# Side-chain swaps in a nanobody against bleomycin resistance protein

The target was a bacterial bleomycin resistance protein.

Target sequence: MTTFTALRPVLWTENIDETIGFYTRILGFTLMGRNDDWQWASIRKDDIQIMLSQPNAHEKKEGIGFTGSFYFNVDDVDDLWEDLKTKAKICYEIETFDWDMREFAVYDNNGYILQFGQPVDNIGNTE

Starting nanobody, numbered sequentially along the chain: QVQLVESGGGLVQAGGSLTLSCVASGRTSSISQMGWFRQAPGKEREFVAAIYWSTGSTNYADSVKGRFTISRDDAKNTVYLQMNSLKPEETAVYYCAALVILFGPDPVTSESYWGQGTQVTVSS

Computed backbone of the complex, before any changes:
């Protein structure tokens, strides 16, 4: 059986400099490399790698058509919420759900939904 | 290790047409995109057109949309740029270029490969 060892999504963006800024300055990613001639970038936070690229003609014609989200497991979702809640456009506010996850979501500067969650078993007891 | 060789440049009158071609060799299976850039005297190099190697999807600079067409011949590892309705300001050295994305264990990086360039001169 083949083992999958990594997933590295490509996010399409018309505004690569602005998107690098959002992910590095607001979410704390590190810019790992960029190619200005091709409007391409690679960013990373911890074990998460994302590529950024300008859309091709097909994608520009239809706009950004991604209807899903990116879900990040994090080690302290409450701390992240307190940091991000005034810095990013909120999709939904922090809440503990019936699936035993505490999570919230924001939009990135392109409109992609970014979800952040922490298992309840990993949350310290805070009132 | 990608080598790119352009051909088809030359002198053409404004409103005329020209076809550039670029043959890729070497490790061509690693190419993500191929395309064309141009550099006029005293100007920075600018993007003209690109084609995704696997899908054939294309992208164009706004200044050339509707007049230029990029296409490919997979069997020959060749990319073409058909340039119609040429304007004097499009006089430049045109470079074939390839983007290779290196999907190593960590981190993902990219490399650009360039041809030597071919002169296109559009007389008014």
């Amino acid at each position: 059986m083949t083992t999958f060892t990594a997933l590295r999504p490509v996010l399409w963006t018309e505004n690569i400099d602005e998107t690098i800024g959002f992910y590095t300055r607001i979410l704390g990613f590190t810019l790992m490399g960029r190619n200005d001639d091709w409007q391409w970038a690679s960013i990373r936070k911890d074990d998460i790698q994302i590529m950024l690229s300008q859309p091709n003609a097909h994608e520009k014609k239809e706009g950004i058509g991604f209807t899903g989200s990116f879900y990040f497991n994090v080690d302290d979702v409450d701390d992240l919420w307190e940091d991000l809640k005034t810095k990013a456009k909120i999709c939904y506010e922090i809440e503990t759900f019936d699936w035993d996850m505490r999570e919230f979501a924001v939009y990135d500067n392109n409109g992609y939904i970014l979800q952040f969650g922490q298992p309840v078993d990993n949350i310290g007891n805070t009132e | 290790q990608v080598q790119l060789v352009e051909s088809g440049g030359g002198l053409v009158q404004a409103g005329g047409s020209l076809t550039l071609s670029c043959v890729a060799s070497g490790r061509t299976s690693s190419i993500s995109q191929m395309g064309w850039f141009r550099q006029a005297p005293g100007k920075e190099r600018e993007f003209v057109a690109a084609i995704y190697w696997s899908t054939g999807s294309t992208n164009y600079a706004d200044s050339v949309k509707g007049r230029f067409t990029i296409s490919r011949d997979d069997a020959k590892n060749t990319v073409y740029l058909q340039m119609n309705s040429l304007k004097p300001e499009e006089t430049a050295v045109y470079y074939c270029a390839a983007l290779v994305i290196l999907f190593g264990p960590d981190p993902v990086t990219s490399e650009s490969y360039w041809g030597q360039g071919t002169q296109v001169t559009v007389s008014s």

All structures and outcomes here were computed rather than measured.

## Step 1: leucine in place of Tyr52

When leucine was introduced in place of the binder's Tyr52, the predicted verdict for binding was no change. This CDR2 tyrosine had rested against target Trp12 and Asn56, whereas the smaller leucine found no lasting partner. A new backbone hydrogen bond from binder Phe103 to target Arg8 may have compensated. The starting design remained the reference, the best design so far.

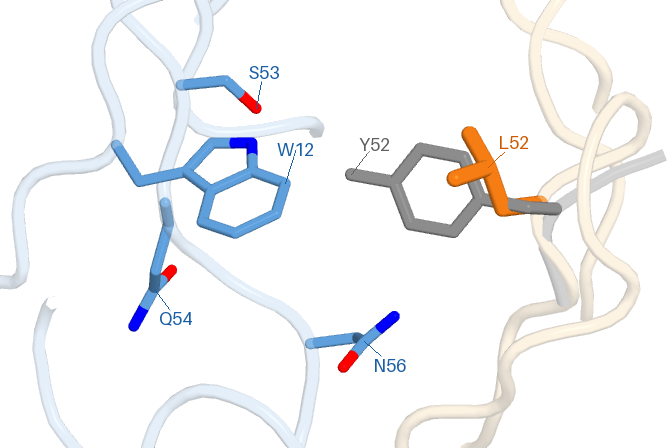
Leucine (orange) in place of Tyr52 (gray), with target Trp12, Ser53, Gln54 and Asn56 in blue. Dashes in these pictures mark polar contacts in a single prediction; the text follows the consensus of the predictions, so the two can differ.

## Step 2: isoleucine in place of Asn59

Isoleucine in place of Asn59 was probably indistinguishable from the reference in predicted binding. This CDR2 swap removed packing against target Asn56 and a hydrogen bond to target Lys60, suggesting that neither was worth much. It was not kept.

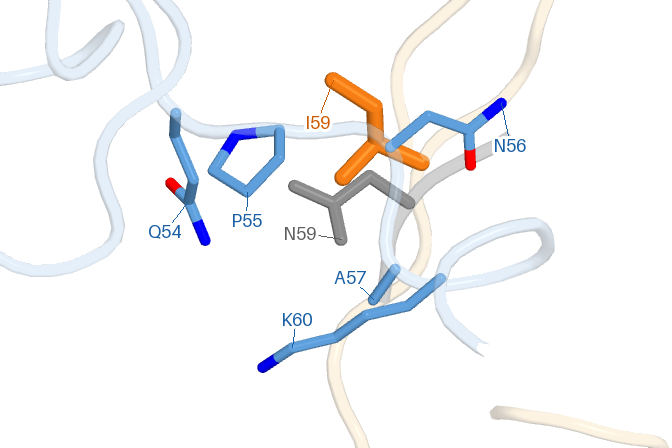
Isoleucine in place of Asn59, with target Asn56, Ala57 and Lys60.

## Step 3: threonine in place of Ser57

Binding was computed for threonine in place of Ser57, which neither helped nor hurt. Both small hydroxyl side chains lay against target Asn56 from CDR2. Elsewhere, binder Asp106 lost its salt bridge to target Arg44 at no apparent cost. Serine stayed.

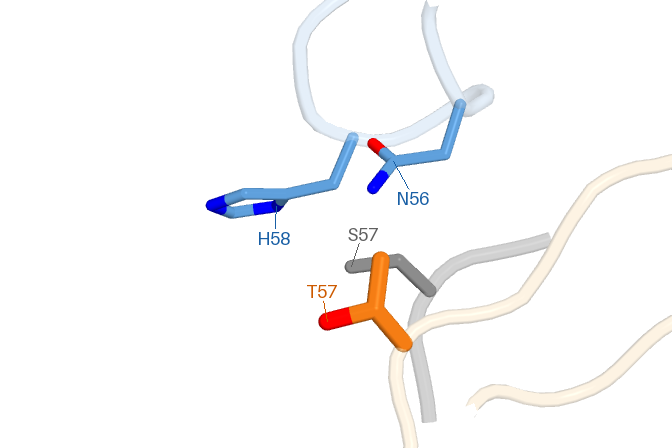
Threonine in place of Ser57, with target Asn56 and His58.

## Step 4: leucine in place of Thr58, lysine in place of Ala97

With leucine in place of Thr58 and lysine in place of Ala97, the binder's predicted hold loosened. Thr58 in CDR2 had shared a backbone hydrogen bond with target Ala57, and Ala97 in CDR3 had sat against target Trp38. The variant could not be placed reliably, so its contacts were unknown. A long, charged lysine may have fitted poorly where a methyl group had met the ring, but neither swap was tested alone. Both were dropped.

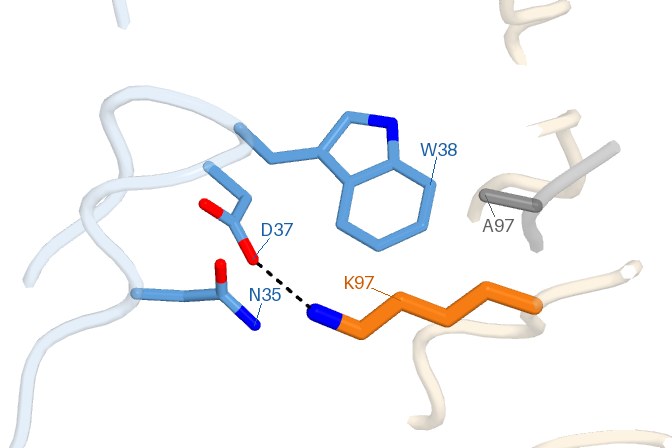
Lysine in place of Ala97, with target Asn35, Asp37 and Trp38.

## Step 5: asparagine in place of Ser57

Here asparagine in place of Ser57 was examined, and modelled binding was unaffected. The side chain traded target Asn56 for target Lys60, while binder Phe103 gained a backbone hydrogen bond to target Arg8. One polar neighbour seemed as good as another, and the reference stood.

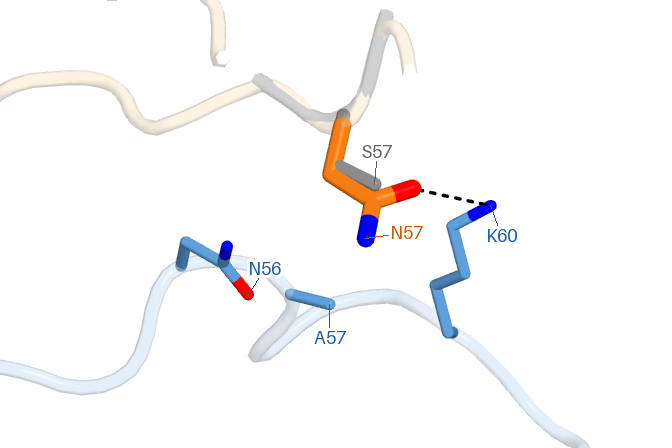
Asparagine in place of Ser57, with target Asn56, Ala57 and Lys60.

## Step 6: serine in place of Asn59

Serine in place of Asn59 was predicted to leave complex formation unaffected. The shorter side chain lost the bond to target Lys60 and only grazed target Pro55, Asn56 and Ala57. Again the asparagine's contacts looked dispensable, though the swap was not adopted.

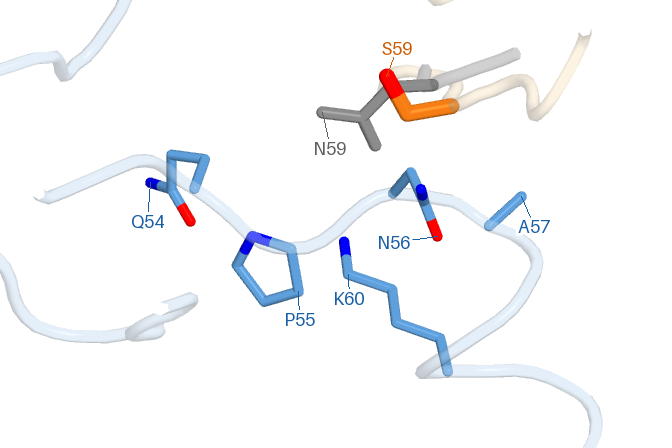
Serine in place of Asn59, with target Pro55, Asn56, Ala57 and Lys60.

## Step 7: tryptophan in place of Ser57, glycine in place of Thr58

For tryptophan in place of Ser57 and glycine in place of Thr58, the computed verdict was no change. The large ring reached beyond target Asn56 to target His58 and Glu59. Glycine preserved the bond to target Ala57, which required only backbone atoms. Covering more of this loop brought no evident benefit, and neither swap was retained.

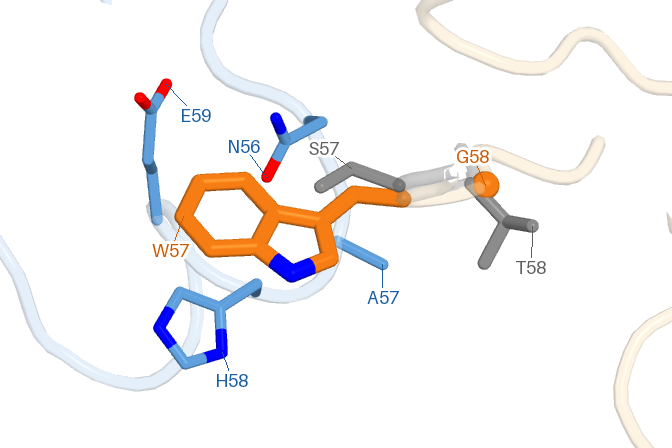
Tryptophan in place of Ser57 and glycine in place of Thr58, with target Asn56, Ala57, His58 and Glu59.

## Step 8: alanine in place of Pro107

Alanine in place of Pro107 was flagged by the prediction as probably tighter than the reference. Both residues met target Met32 from CDR3, but their neighbours changed. Binder Phe103 now leaned on target Arg8, and binder Asp106 exchanged its salt bridge with target Arg44 for a backbone hydrogen bond. Alanine is smaller and less constrained than proline, which may have let the loop settle against the target's strands. This design became the reference.

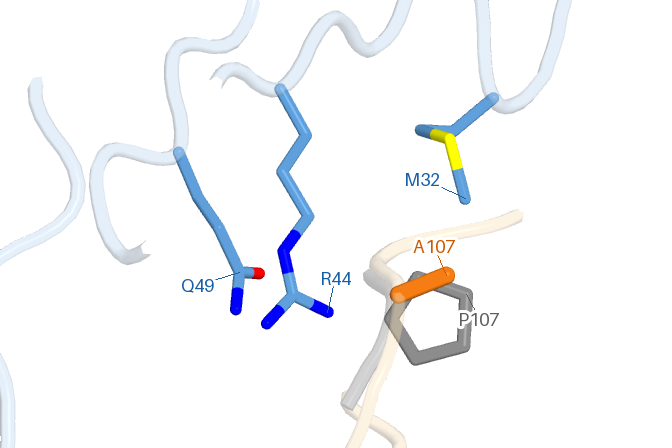
Alanine in place of Pro107, with target Met32, Arg44 and Gln49.

## Step 9: tryptophan in place of Tyr52

Tryptophan in place of Tyr52 neither helped nor hurt predicted binding. In the current reference, tyrosine only brushed target Ser53, Gln54 and Asn56. Tryptophan made fuller contact with target Asn56, but the binder's framework Lys65 came near target Lys60, and repulsion may have offset any gain. Tyrosine stayed.

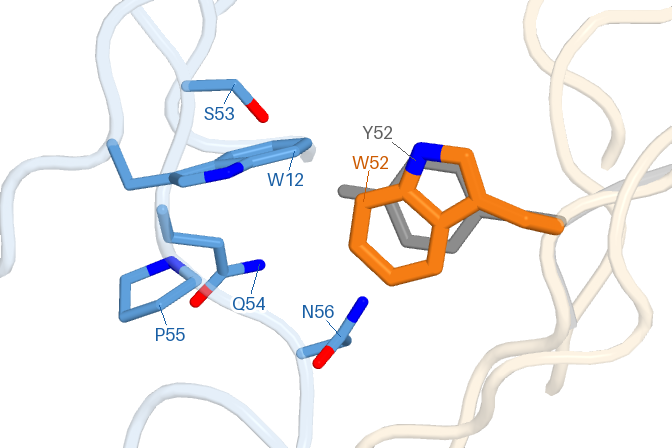
Tryptophan in place of Tyr52, with target Ser53, Gln54 and Asn56.

## Step 10: leucine in place of Gly104

With leucine in place of Gly104, the modelled hold was unchanged. The CDR3 glycine had scarcely reached target Arg8, and leucine made no consistent contact, so its added bulk apparently went unused. Hydrogen bonds from binder Ser110 to target Asn35 and from binder Ser112 to target Trp38 also disappeared. The swap was set aside.

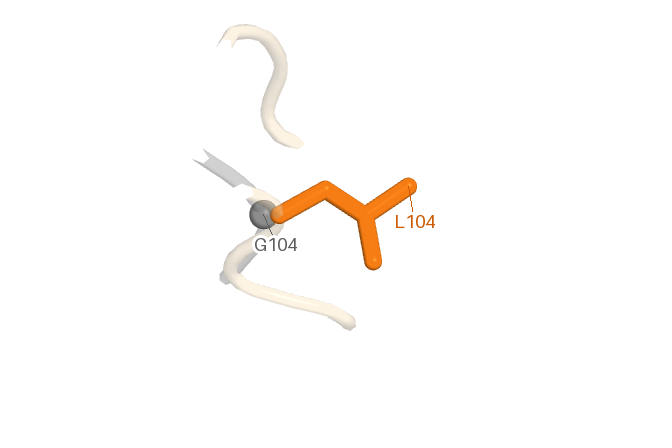
Leucine in place of Gly104, with no target residue close enough to draw.

## Step 11: arginine in place of Gln33, leucine in place of Ile101

Arginine in place of Gln33 and leucine in place of Ile101 were examined together, and predicted binding was enhanced. In CDR1, arginine kept glutamine's packing against target Trp38 and added hydrogen bonds to that residue's backbone and to target Ser53. Its long stem and donor-rich tip suit such a mixed aromatic and polar site. In CDR3, leucine covered target Trp40 as isoleucine had.

Binder Gly104 and Pro105 gained backbone hydrogen bonds to target Arg8 and Gln49, respectively. Binder Asp106 regained its salt bridge, while binder Ser112 lost its bond to target Trp38. Arginine offered the more visible explanation, but its effect was not isolated. Both swaps entered the reference.

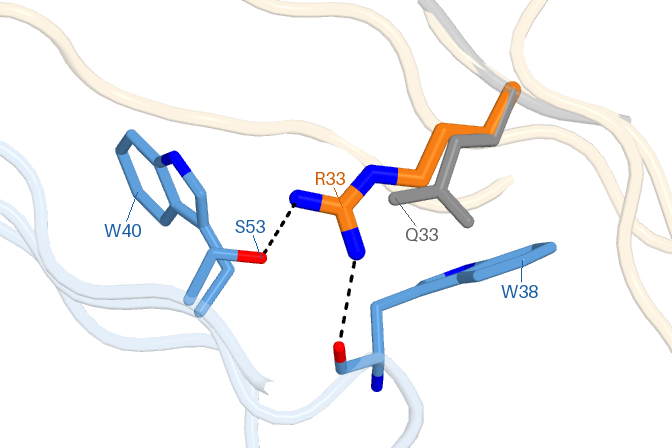
Arginine in place of Gln33, with target Trp38, Trp40 and Ser53.

## Step 12: tryptophan in place of Tyr52, leucine in place of Gly104, tyrosine in place of Thr109

Tryptophan in place of Tyr52, leucine in place of Gly104 and tyrosine in place of Thr109 were together predicted to favor complex formation. Tyr52 had touched target Asn56 and hydrogen-bonded to the backbone of target Gln54. The broader tryptophan lay across target Gln54, Pro55 and Asn56, and binder Arg33 gained a hydrogen bond to that glutamine. Leu104 kept the backbone bond to target Arg8, while Tyr109 in CDR3, like threonine, only skimmed target Met32 and Trp40. Binder Asp106 lost its salt bridge.

The first two swaps had each been neutral on an earlier reference, so the gain could have come from Tyr109, the combination or the changed background. All three were carried forward.

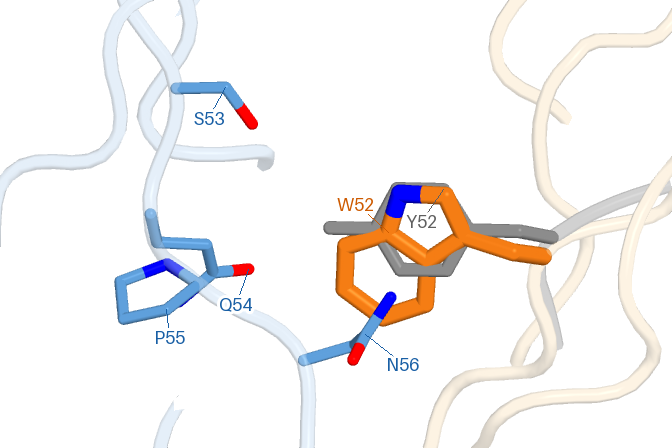
Tryptophan in place of Tyr52, with target Ser53, Gln54, Pro55 and Asn56.

## Step 13: lysine in place of Gly35, proline in place of Leu101

For lysine in place of Gly35 and proline in place of Leu101, the predicted verdict was severe impairment. Gly35 in CDR1 had lightly touched target Trp38, and Leu101 had covered target Trp40. No dependable arrangement of the complex emerged. Lysine may have crowded the interface, or proline may have distorted CDR3, but the effects could not be separated. Both were discarded.

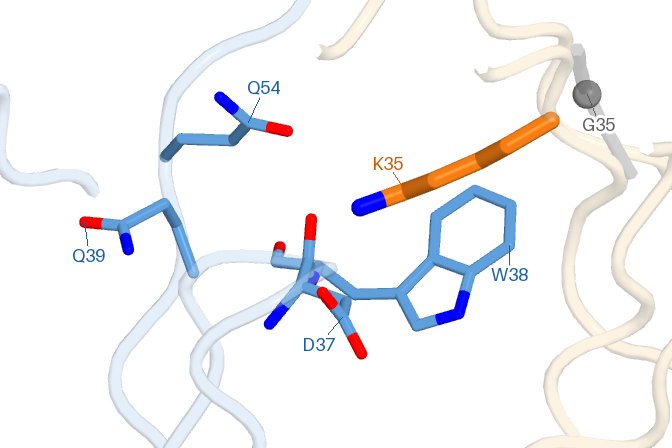
Lysine in place of Gly35, overlaid on the earlier design's pose, with target Asp37, Trp38, Gln39 and Gln54.

## Step 14: proline in place of Ala107

Proline in place of Ala107 was flagged as probably far looser than the reference in modelled binding. It still met target Met32, but binder Arg33, Leu104 and Pro105 lost their hydrogen bonds to target Gln54, Arg8 and Gln49, respectively. Binder Asp106 gained salt bridges to target Arg8 and Arg44, and binder Phe103 settled against the former, without making up the loss. As in step 8, proline seemed to impose a less suitable loop shape. Alanine stayed.

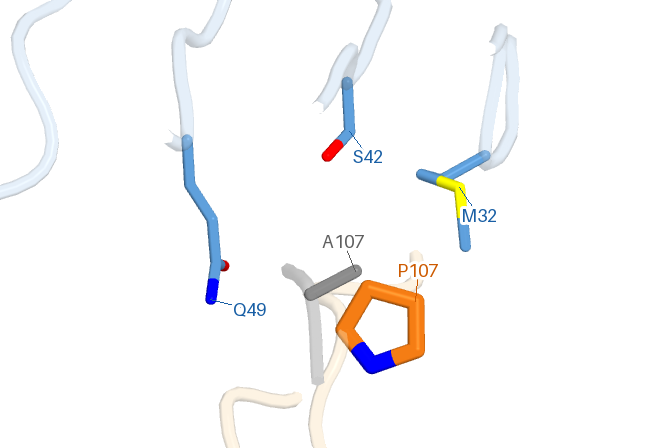
Proline in place of Ala107, with target Met32, Ser42 and Gln49.

## Step 15: proline in place of Asp106

Binding was computed for proline in place of Asp106, which hurt it greatly. The CDR3 aspartate's backbone hydrogen bond to target Arg44 gave way to packing there and a backbone bond to target Gln49. Binder Phe103 moved from target Met51 to target Arg8, and binder Leu104 and Pro105 lost their backbone bonds. Proline lacks an amide hydrogen and restricts the chain, so it plausibly disturbed the whole stretch. The reference stood.

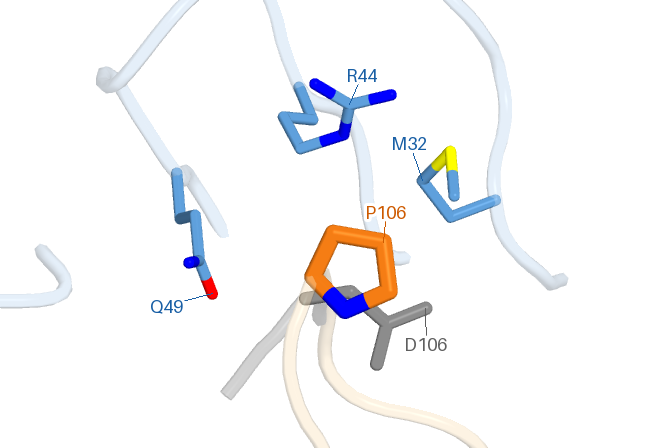
Proline in place of Asp106, with target Met32, Arg44 and Gln49.

## Step 16: leucine in place of Ala107

Leucine in place of Ala107 was predicted to disfavor complex formation. Contact with target Met32 persisted, but the backbone bond of binder Pro105 switched from target Gln49 to target Arg8. Binder Val108 and Ser110 lost hydrogen bonds to target Ser42 and Asn35, respectively. Since leucine and proline both fell short of alanine, small size probably mattered here as well as backbone freedom. Alanine was retained.

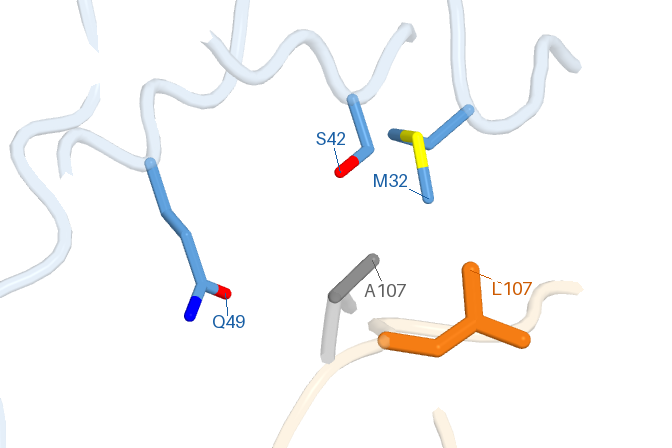
Leucine in place of Ala107, with target Met32, Ser42 and Gln49.

## The resulting design and what the target wanted

The best design came from step 12. It was predicted to bind far better than the start, with moderate confidence in its modelled interface.

Final sequence: QVQLVESGGGLVQAGGSLTLSCVASGRTSSISRMGWFRQAPGKEREFVAAIWWSTGSTNYADSVKGRFTISRDDAKNTVYLQMNSLKPEETAVYYCAALVLLFLPDAVYSESYWGQGTQVTVSS

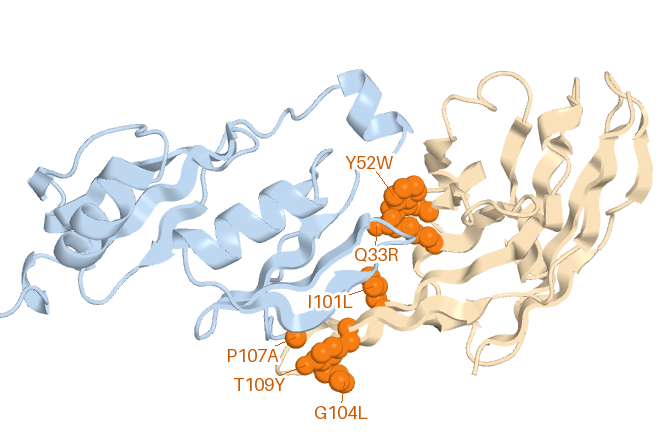
The final complex, with the target pale blue, the binder pale orange and side chains that differ from the start as orange spheres.

The predictions favored hydrophobic cover for the target's two interface tryptophans. Binder Phe37, Ala97 and Leu99 met target Trp38, and binder Leu101 and Val108 met target Trp40. Binder Phe103 and Val108 also covered target Met51. The preferred design paired a long hydrogen-bond donor, Arg33, with a broad aromatic, Trp52, although these, like Leu101, Leu104 and Tyr109, were adopted only in combinations.

The clearest predicted preference was for small alanine at binder position 107, within a CDR3 stretch that made backbone hydrogen bonds to target Arg8, Ser42, Arg44 and Gln49. That fit appeared to matter more than salt bridges, while binder positions 57 and 59 tolerated varied side chains. The predictions argued against proline at binder positions 106 and 107 and against bulk at 107. More tentatively, because the evidence came from paired swaps, they discouraged proline at 101 and lysine at 35 or 97, beside target Trp38.